Nanobody variants against putative RNase MJ1380

The target is putative RNase MJ1380 from Methanocaldococcus jannaschii.

Target sequence: MSKRDVKAFLYDILESANDVIEFTKDIDYNEFINNKMIRYAVIRALEIIGEASRYINNDFREKFPNVPWKEMVGLRNILIHKYFGIDYILLWKIVKEDVPKIKKEVEIV

Starting nanobody, numbered sequentially along the chain: QLQLVESGGGLVQAGGSMRLSCAASRNIFYYILGWHRQAPGKQRELVAKILVTLTDYADSVKGRFTISRDNTKNTVYLQMNSLKVEDTAVYYCAAKNVFDDEEYWGQGTQVTVSS

Modelled complex:
Amino acid sequence: MSKRDVKAFLYDILESANDVIEFTKDIDYNEFINNKMIRYAVIRALEIIGEASRYINNDFREKFPNVPWKEMVGLRNILIHKYFGIDYILLWKIVKEDVPKIKKEVEIV
Amino acid sequence: QLQLVESGGGLVQAGGSMRLSCAASRNIFYYILGWHRQAPGKQRELVAKILVTLTDYADSVKGRFTISRDNTKNTVYLQMNSLKVEDTAVYYCAAKNVFDDEEYWGQGTQVTVSS
Repeated sequence: MSKRDVKAFLYDILESANDVIEFTKDIDYNEFINNKMIRYAVIRALEIIGEASRYINNDFREKFPNVPWKEMVGLRNILIHKYFGIDYILLWKIVKEDVPKIKKEVEIV
Repeated sequence: QLQLVESGGGLVQAGGSMRLSCAASRNIFYYILGWHRQAPGKQRELVAKILVTLTDYADSVKGRFTISRDNTKNTVYLQMNSLKVEDTAVYYCAAKNVFDDEEYWGQGTQVTVSS
């Protein structure tokens, strides 16, 4: 994987993480669960982070062990829990706690 | 690396109640937690599962069994009421991280319901 390809995937991750933060910065949990459009946009942004992270190879990931690569790749799995639907408390915690950490750790790569 | 230890099993009369506990070795917030059971000569079956607030139950236990979790104690519970002889099985605690497909299992605890 070329340096240019990794940079493009990192940009996609950062852009999507920034989108999640921007979409939710001025709302609380109650507003979040009552706004389907924001939830769909957040879910899509999380899927993009997960998908882009899949293309970053293990050799690169090992150079930056503080980045939560496993959790990032797994973000696309959140919506695959067939029969459960989406747990909004889980989603909100990911949005408010995990996404800011992803941004912080990825932007210094 | 998540370790699960079940407790609370034993002998109980039909119509009685029992609570199983499953202690996890670390924080369980990001895990789907569940109870499965295996009766002699039968396949292991899902009894109940829980993700943070969402729950699901096998039809055979709906209304009688309740799954719950205490994140501060890293523990999941199965409250079993109105027990039947057919509930006799080894009960296993299971956990699956929401980010991947890796499953963790306890060693099981025997529940025996006598008539």

Every structure and binding outcome here is a prediction drawn from a modeled interface, and none is measured.

1. Problem: Binder T53, in CDR2, hydrogen-bonds to target D87 through both backbone and side chain. What does T53S do? Solution: It is predicted to strengthen binding. Serine keeps both bonds and meets target I89, while binder V52 gains contact with target L90. Dropping the methyl group may let the loop settle closer. This variant becomes the parent.

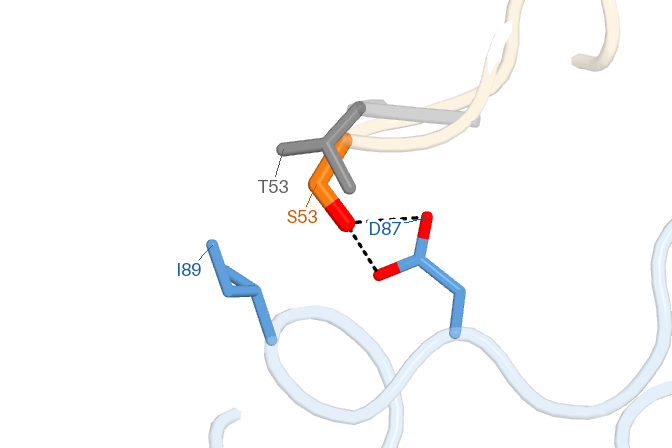
T53S beside target D87 and I89, with the old side chain gray, the new one orange and target residues blue. In every panel, a dashed line is a polar contact in that particular model; some don't hold up in repeat predictions, and the text doesn't count them.

2. Problem: Binder D56, in CDR2, only grazes target F84. How does D56I fare? Solution: The substitution is predicted to be severely damaging, and the nanobody has no reliable placement. The faint original contact does not explain so large an effect.

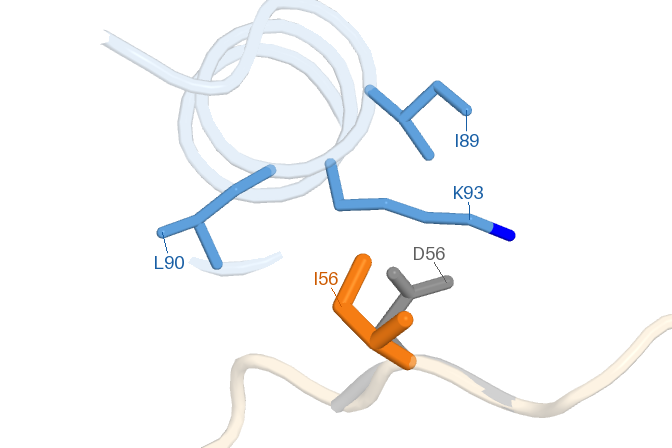
D56I with target I89, L90 and K93, the old binder overlaid on the new pose.

3. Problem: In CDR1, binder Y30 rests on target L90 and hydrogen-bonds to target D98. What follows from Y30A? Solution: Binding is predicted to weaken greatly, with no convincing bound arrangement. Alanine lacks both the ring and the hydroxyl, so an anchor is probably lost.

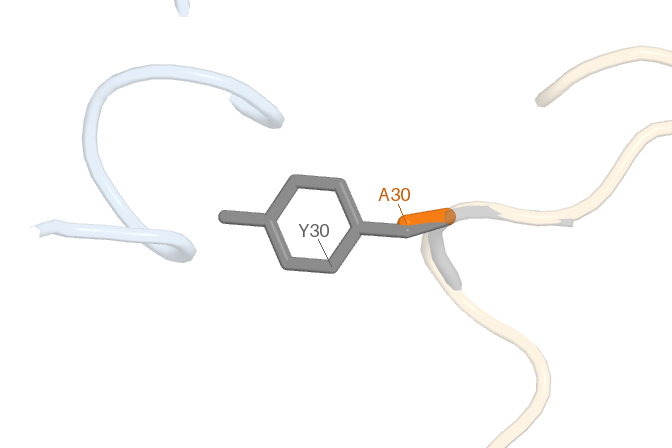
Y30A, with the old binder overlaid on the new pose.

4. Problem: Binder F29, also in CDR1, lies against target L90 and K93. What is the effect of F29E? Solution: It is predicted to be damaging. Glutamate forms a salt bridge with target K93, but leaves L90 and sits near the target's negatively charged E97. Lost hydrophobic packing, perhaps with some repulsion, seems to outweigh the new ion pair.

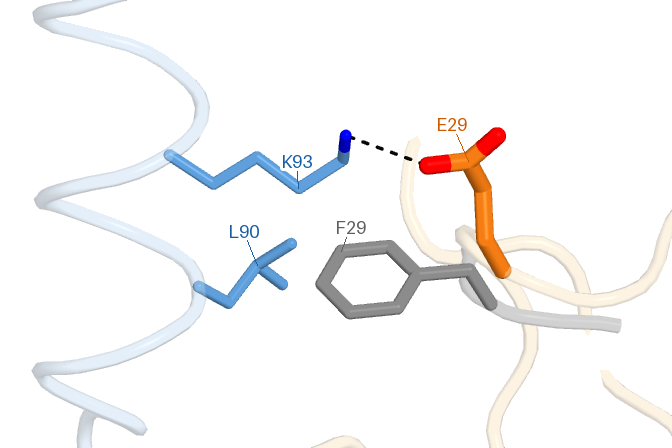
F29E with target L90 and K93.

5. Problem: Binder T55 in CDR2 brushes target F84, and binder N97 in CDR3 has no steady partner. How does T55I+N97Y compare with the parent? Solution: The pair is predicted to be advantageous and is carried forward. Binder Y97 packs against and hydrogen-bonds to target E71, while binder I55 stays peripheral. The new contact may help, but this variant cannot separate the two substitutions.

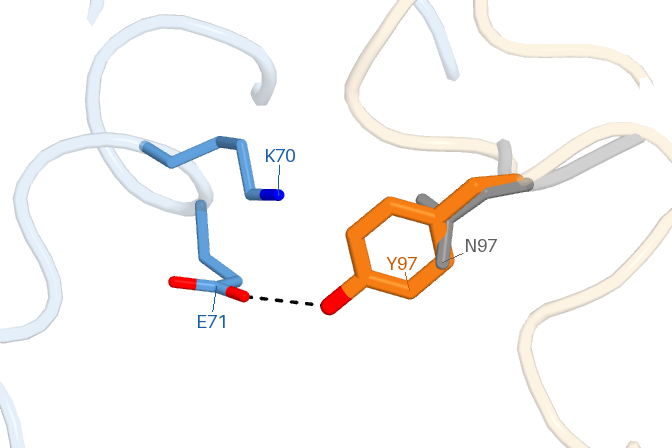
N97Y with target K70 and E71.

6. Problem: Binder K49, in CDR2, leans on target F84. What happens with K49M? Solution: Weaker binding is predicted. Methionine touches both Y83 and F84 of the target, but binder L54 loses target G85 and binder V98 loses target L90. The extra local packing may come at the expense of fit elsewhere.

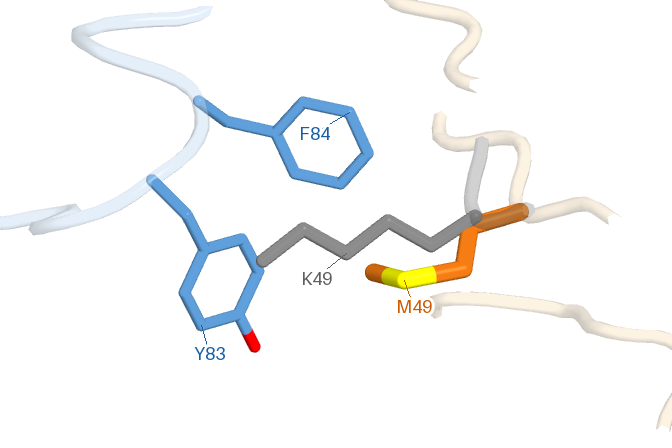
K49M with target Y83 and F84.

7. Problem: Binder K49 contacts target F84, and binder Y97 hydrogen-bonds to target E71. What does K49I+Y97A do? Solution: The combination is predicted to be highly damaging. No dependable complex emerges, so contacts offer no explanation, and neither substitution can be blamed alone.

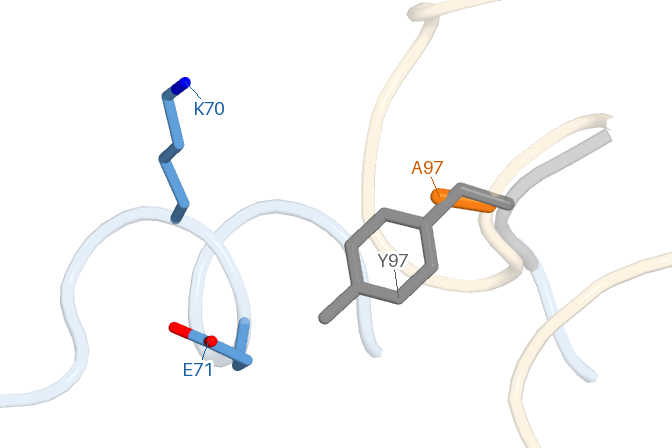
Y97A with target K70 and E71.

8. Problem: Binder L51, in CDR2, sits against target F84, D87 and L90. How does L51K fare? Solution: It is predicted to be tolerated, with no gain, so the parent stays. Lysine gives up those contacts and approaches the like charge of target K82, while binder K49 and L54 lose target F84. The contacts do not explain why this costs so little.

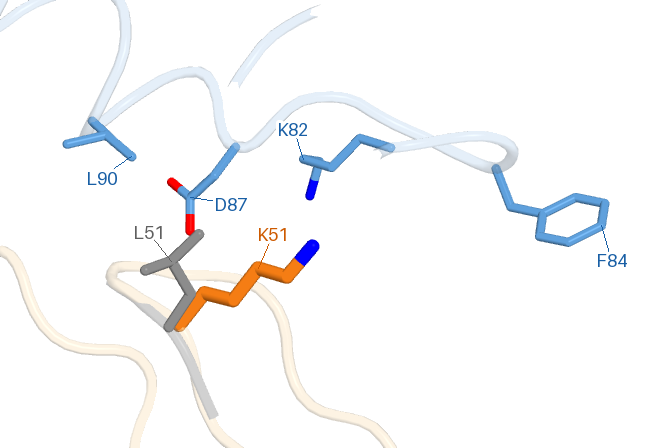
L51K with target K82, F84, D87 and L90.

9. Problem: In CDR3, binder D100 forms a salt bridge with target K70. What comes of D100N? Solution: Predicted binding is about the same, and the parent is kept. Neutral asparagine only skims target K70 and N77, suggesting that the salt bridge adds little, as is common for ion pairs exposed to water.

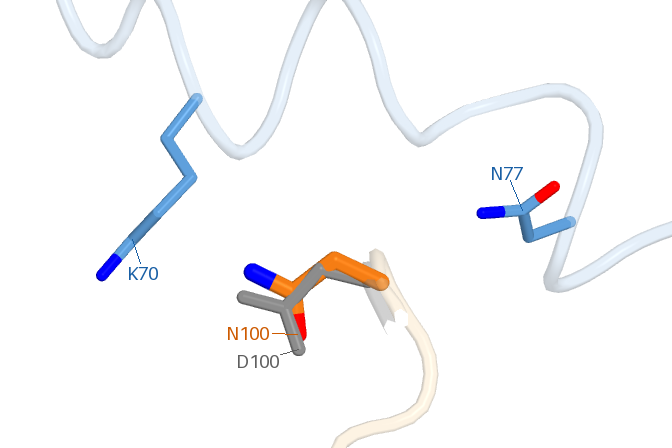
D100N with target K70 and N77.

10. Problem: Binder S53 hydrogen-bonds to target D87 and touches I89, while its CDR2 neighbor L54 lines the target loop from F84 to D87. What is the effect of S53T+L54R? Solution: Together they are predicted to weaken binding. Threonine keeps serine's contacts. Arginine hydrogen-bonds to the backbone of target F84 but no longer packs against G85 and I86. Either that loss or the reversal of T53S could be responsible.

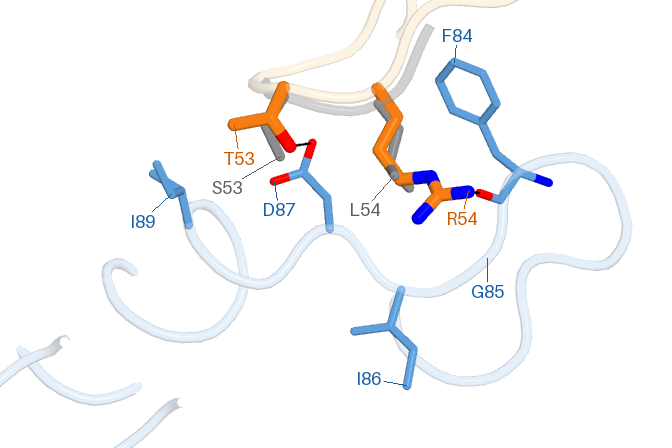
S53T+L54R with target F84, G85, I86, D87 and I89.

11. Problem: Binder Y30 engages target L90 and D98, and binder V98, in CDR3, nestles against target I78 and L90. What happens with Y30V+V98Y? Solution: Binding is predicted to weaken sharply, and the nanobody cannot be placed with confidence. Given Y30A, losing that tyrosine may be enough, though crowding at binder position 98 could contribute.

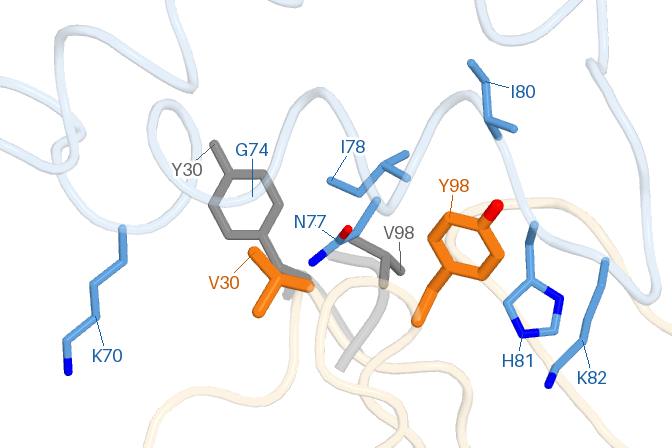
Y30V+V98Y with target residues including N77, I78 and H81, the old binder overlaid on the new pose.

12. Problem: Binder V52, in CDR2, touches target I89 and L90 and makes a backbone hydrogen bond to D87. How does V52H compare? Solution: It is predicted to be advantageous, and this variant becomes the parent. Histidine retains those interactions and adds packing against target D87, although binder S53 loses target I89. The broader ring probably covers this patch more fully.

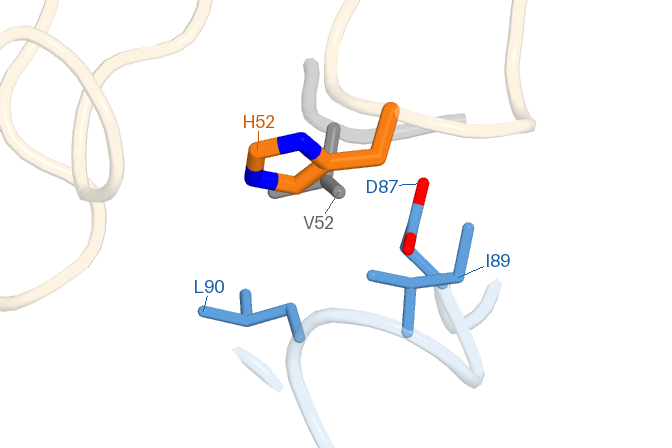
V52H with target D87, I89 and L90.

13. Problem: Binder L54 runs along target F84 to D87, with a backbone hydrogen bond to D87. What does L54I do? Solution: The substitution is predicted to be tolerated but is not carried forward. Isoleucine reproduces leucine's contacts, suggesting that this loop accepts either branching pattern.

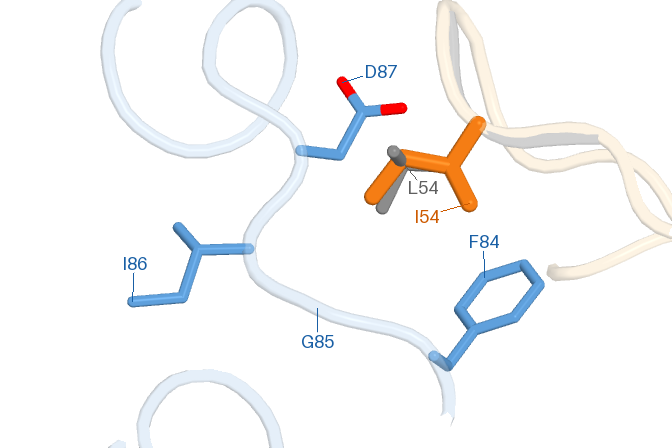
L54I with target F84, G85, I86 and D87.

14. Problem: Binder F29 now covers I89, L90 and K93 on a target helix. What follows from F29Y? Solution: Little change in binding is predicted, and the parent stands. Tyrosine keeps target L90 and K93 while losing I89. The shared aromatic ring likely supplies the packing that matters.

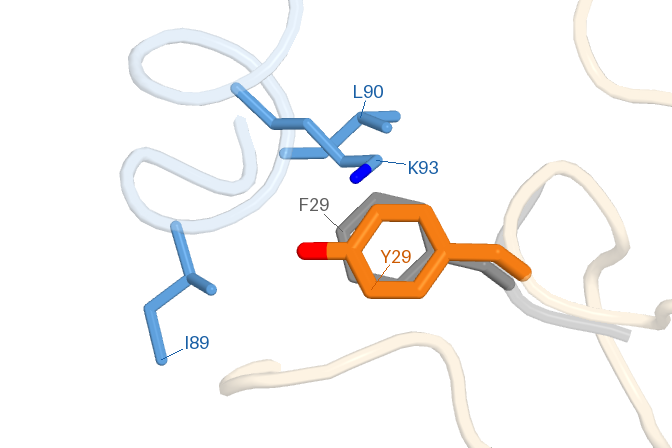
F29Y with target I89, L90 and K93.

15. Problem: Binder Y97 lies against target E71 and hydrogen-bonds to it. How does the reversal Y97N fare? Solution: It is predicted to be tolerated, and the parent keeps Y97. Asparagine makes no steady target contact, so the E71 interaction appears dispensable in this background. That cautions against crediting tyrosine alone for the gain from T55I+N97Y.

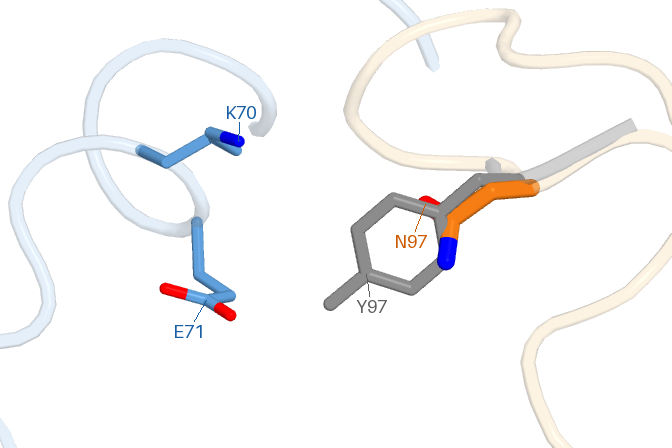
Y97N with target K70 and E71.

16. Problem: Binder L54 contacts target F84, G85, I86 and D87. What comes of L54K? Solution: The effect on binding is predicted to be neutral, leaving the parent in place. Lysine loses target G85 but keeps the other contacts and the backbone bond to D87. Its long hydrocarbon stem may stand in for leucine.

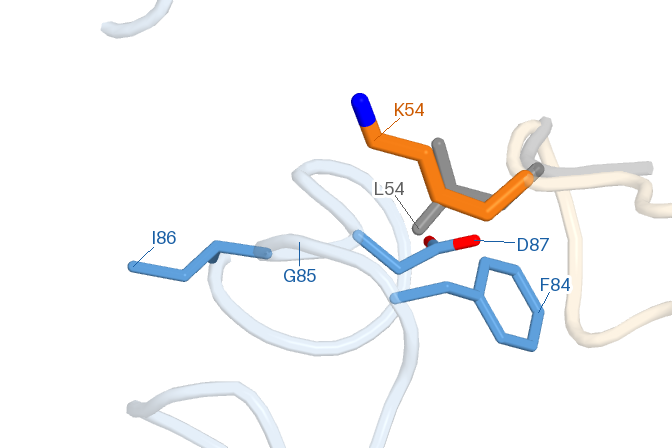
L54K with target F84, G85, I86 and D87.

17. Problem: Binder F29 rests on target I89, L90 and K93. What does F29E do now that the parent carries I55, Y97 and H52? Solution: Again it is predicted to weaken binding. Glutamate pairs with target K93 but abandons I89 and L90, supporting the inference that nonpolar coverage matters more here than a matching charge.

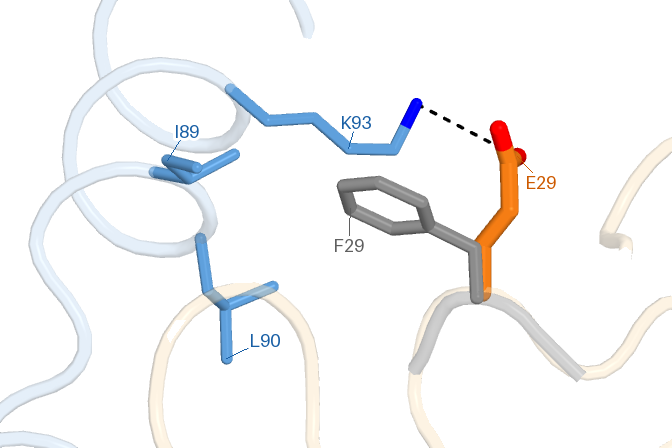
F29E with target I89, L90 and K93.

The best design overall is variant 12, carrying T53S+T55I+N97Y+V52H. It is predicted to bind far more strongly than the start, through a confidently modeled interface.

Final sequence: QLQLVESGGGLVQAGGSMRLSCAASRNIFYYILGWHRQAPGKQRELVAKILHSLIDYADSVKGRFTISRDNTKNTVYLQMNSLKVEDTAVYYCAAKYVFDDEEYWGQGTQVTVSS

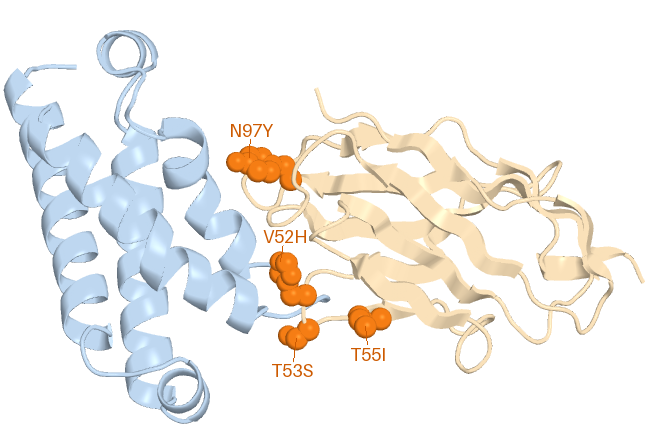
The final complex, with the target pale blue, the binder pale orange and side chains that differ from the start as orange spheres.

Against this target, the predictions favor aromatic residues in CDR1: phenylalanine or tyrosine at binder position 29 to cover target L90 and K93, and tyrosine at 30 to reach target D98. In CDR2, they favor histidine at 52 and serine at 53, with the backbone of positions 52 to 54 hydrogen-bonding to target D87. Leucine, isoleucine or lysine at 54 can line the adjoining target loop.

In CDR3, binder V98 and F99 provide nonpolar packing around target I78, L90 and I94, though neither is varied alone. Binder positions 51, 97 and 100 appear more forgiving. The predictions favor keeping binder K49 and D56 despite their modest contacts, and avoiding glutamate at 29, a small side chain at 30, and the pairs K49I+Y97A, S53T+L54R and Y30V+V98Y.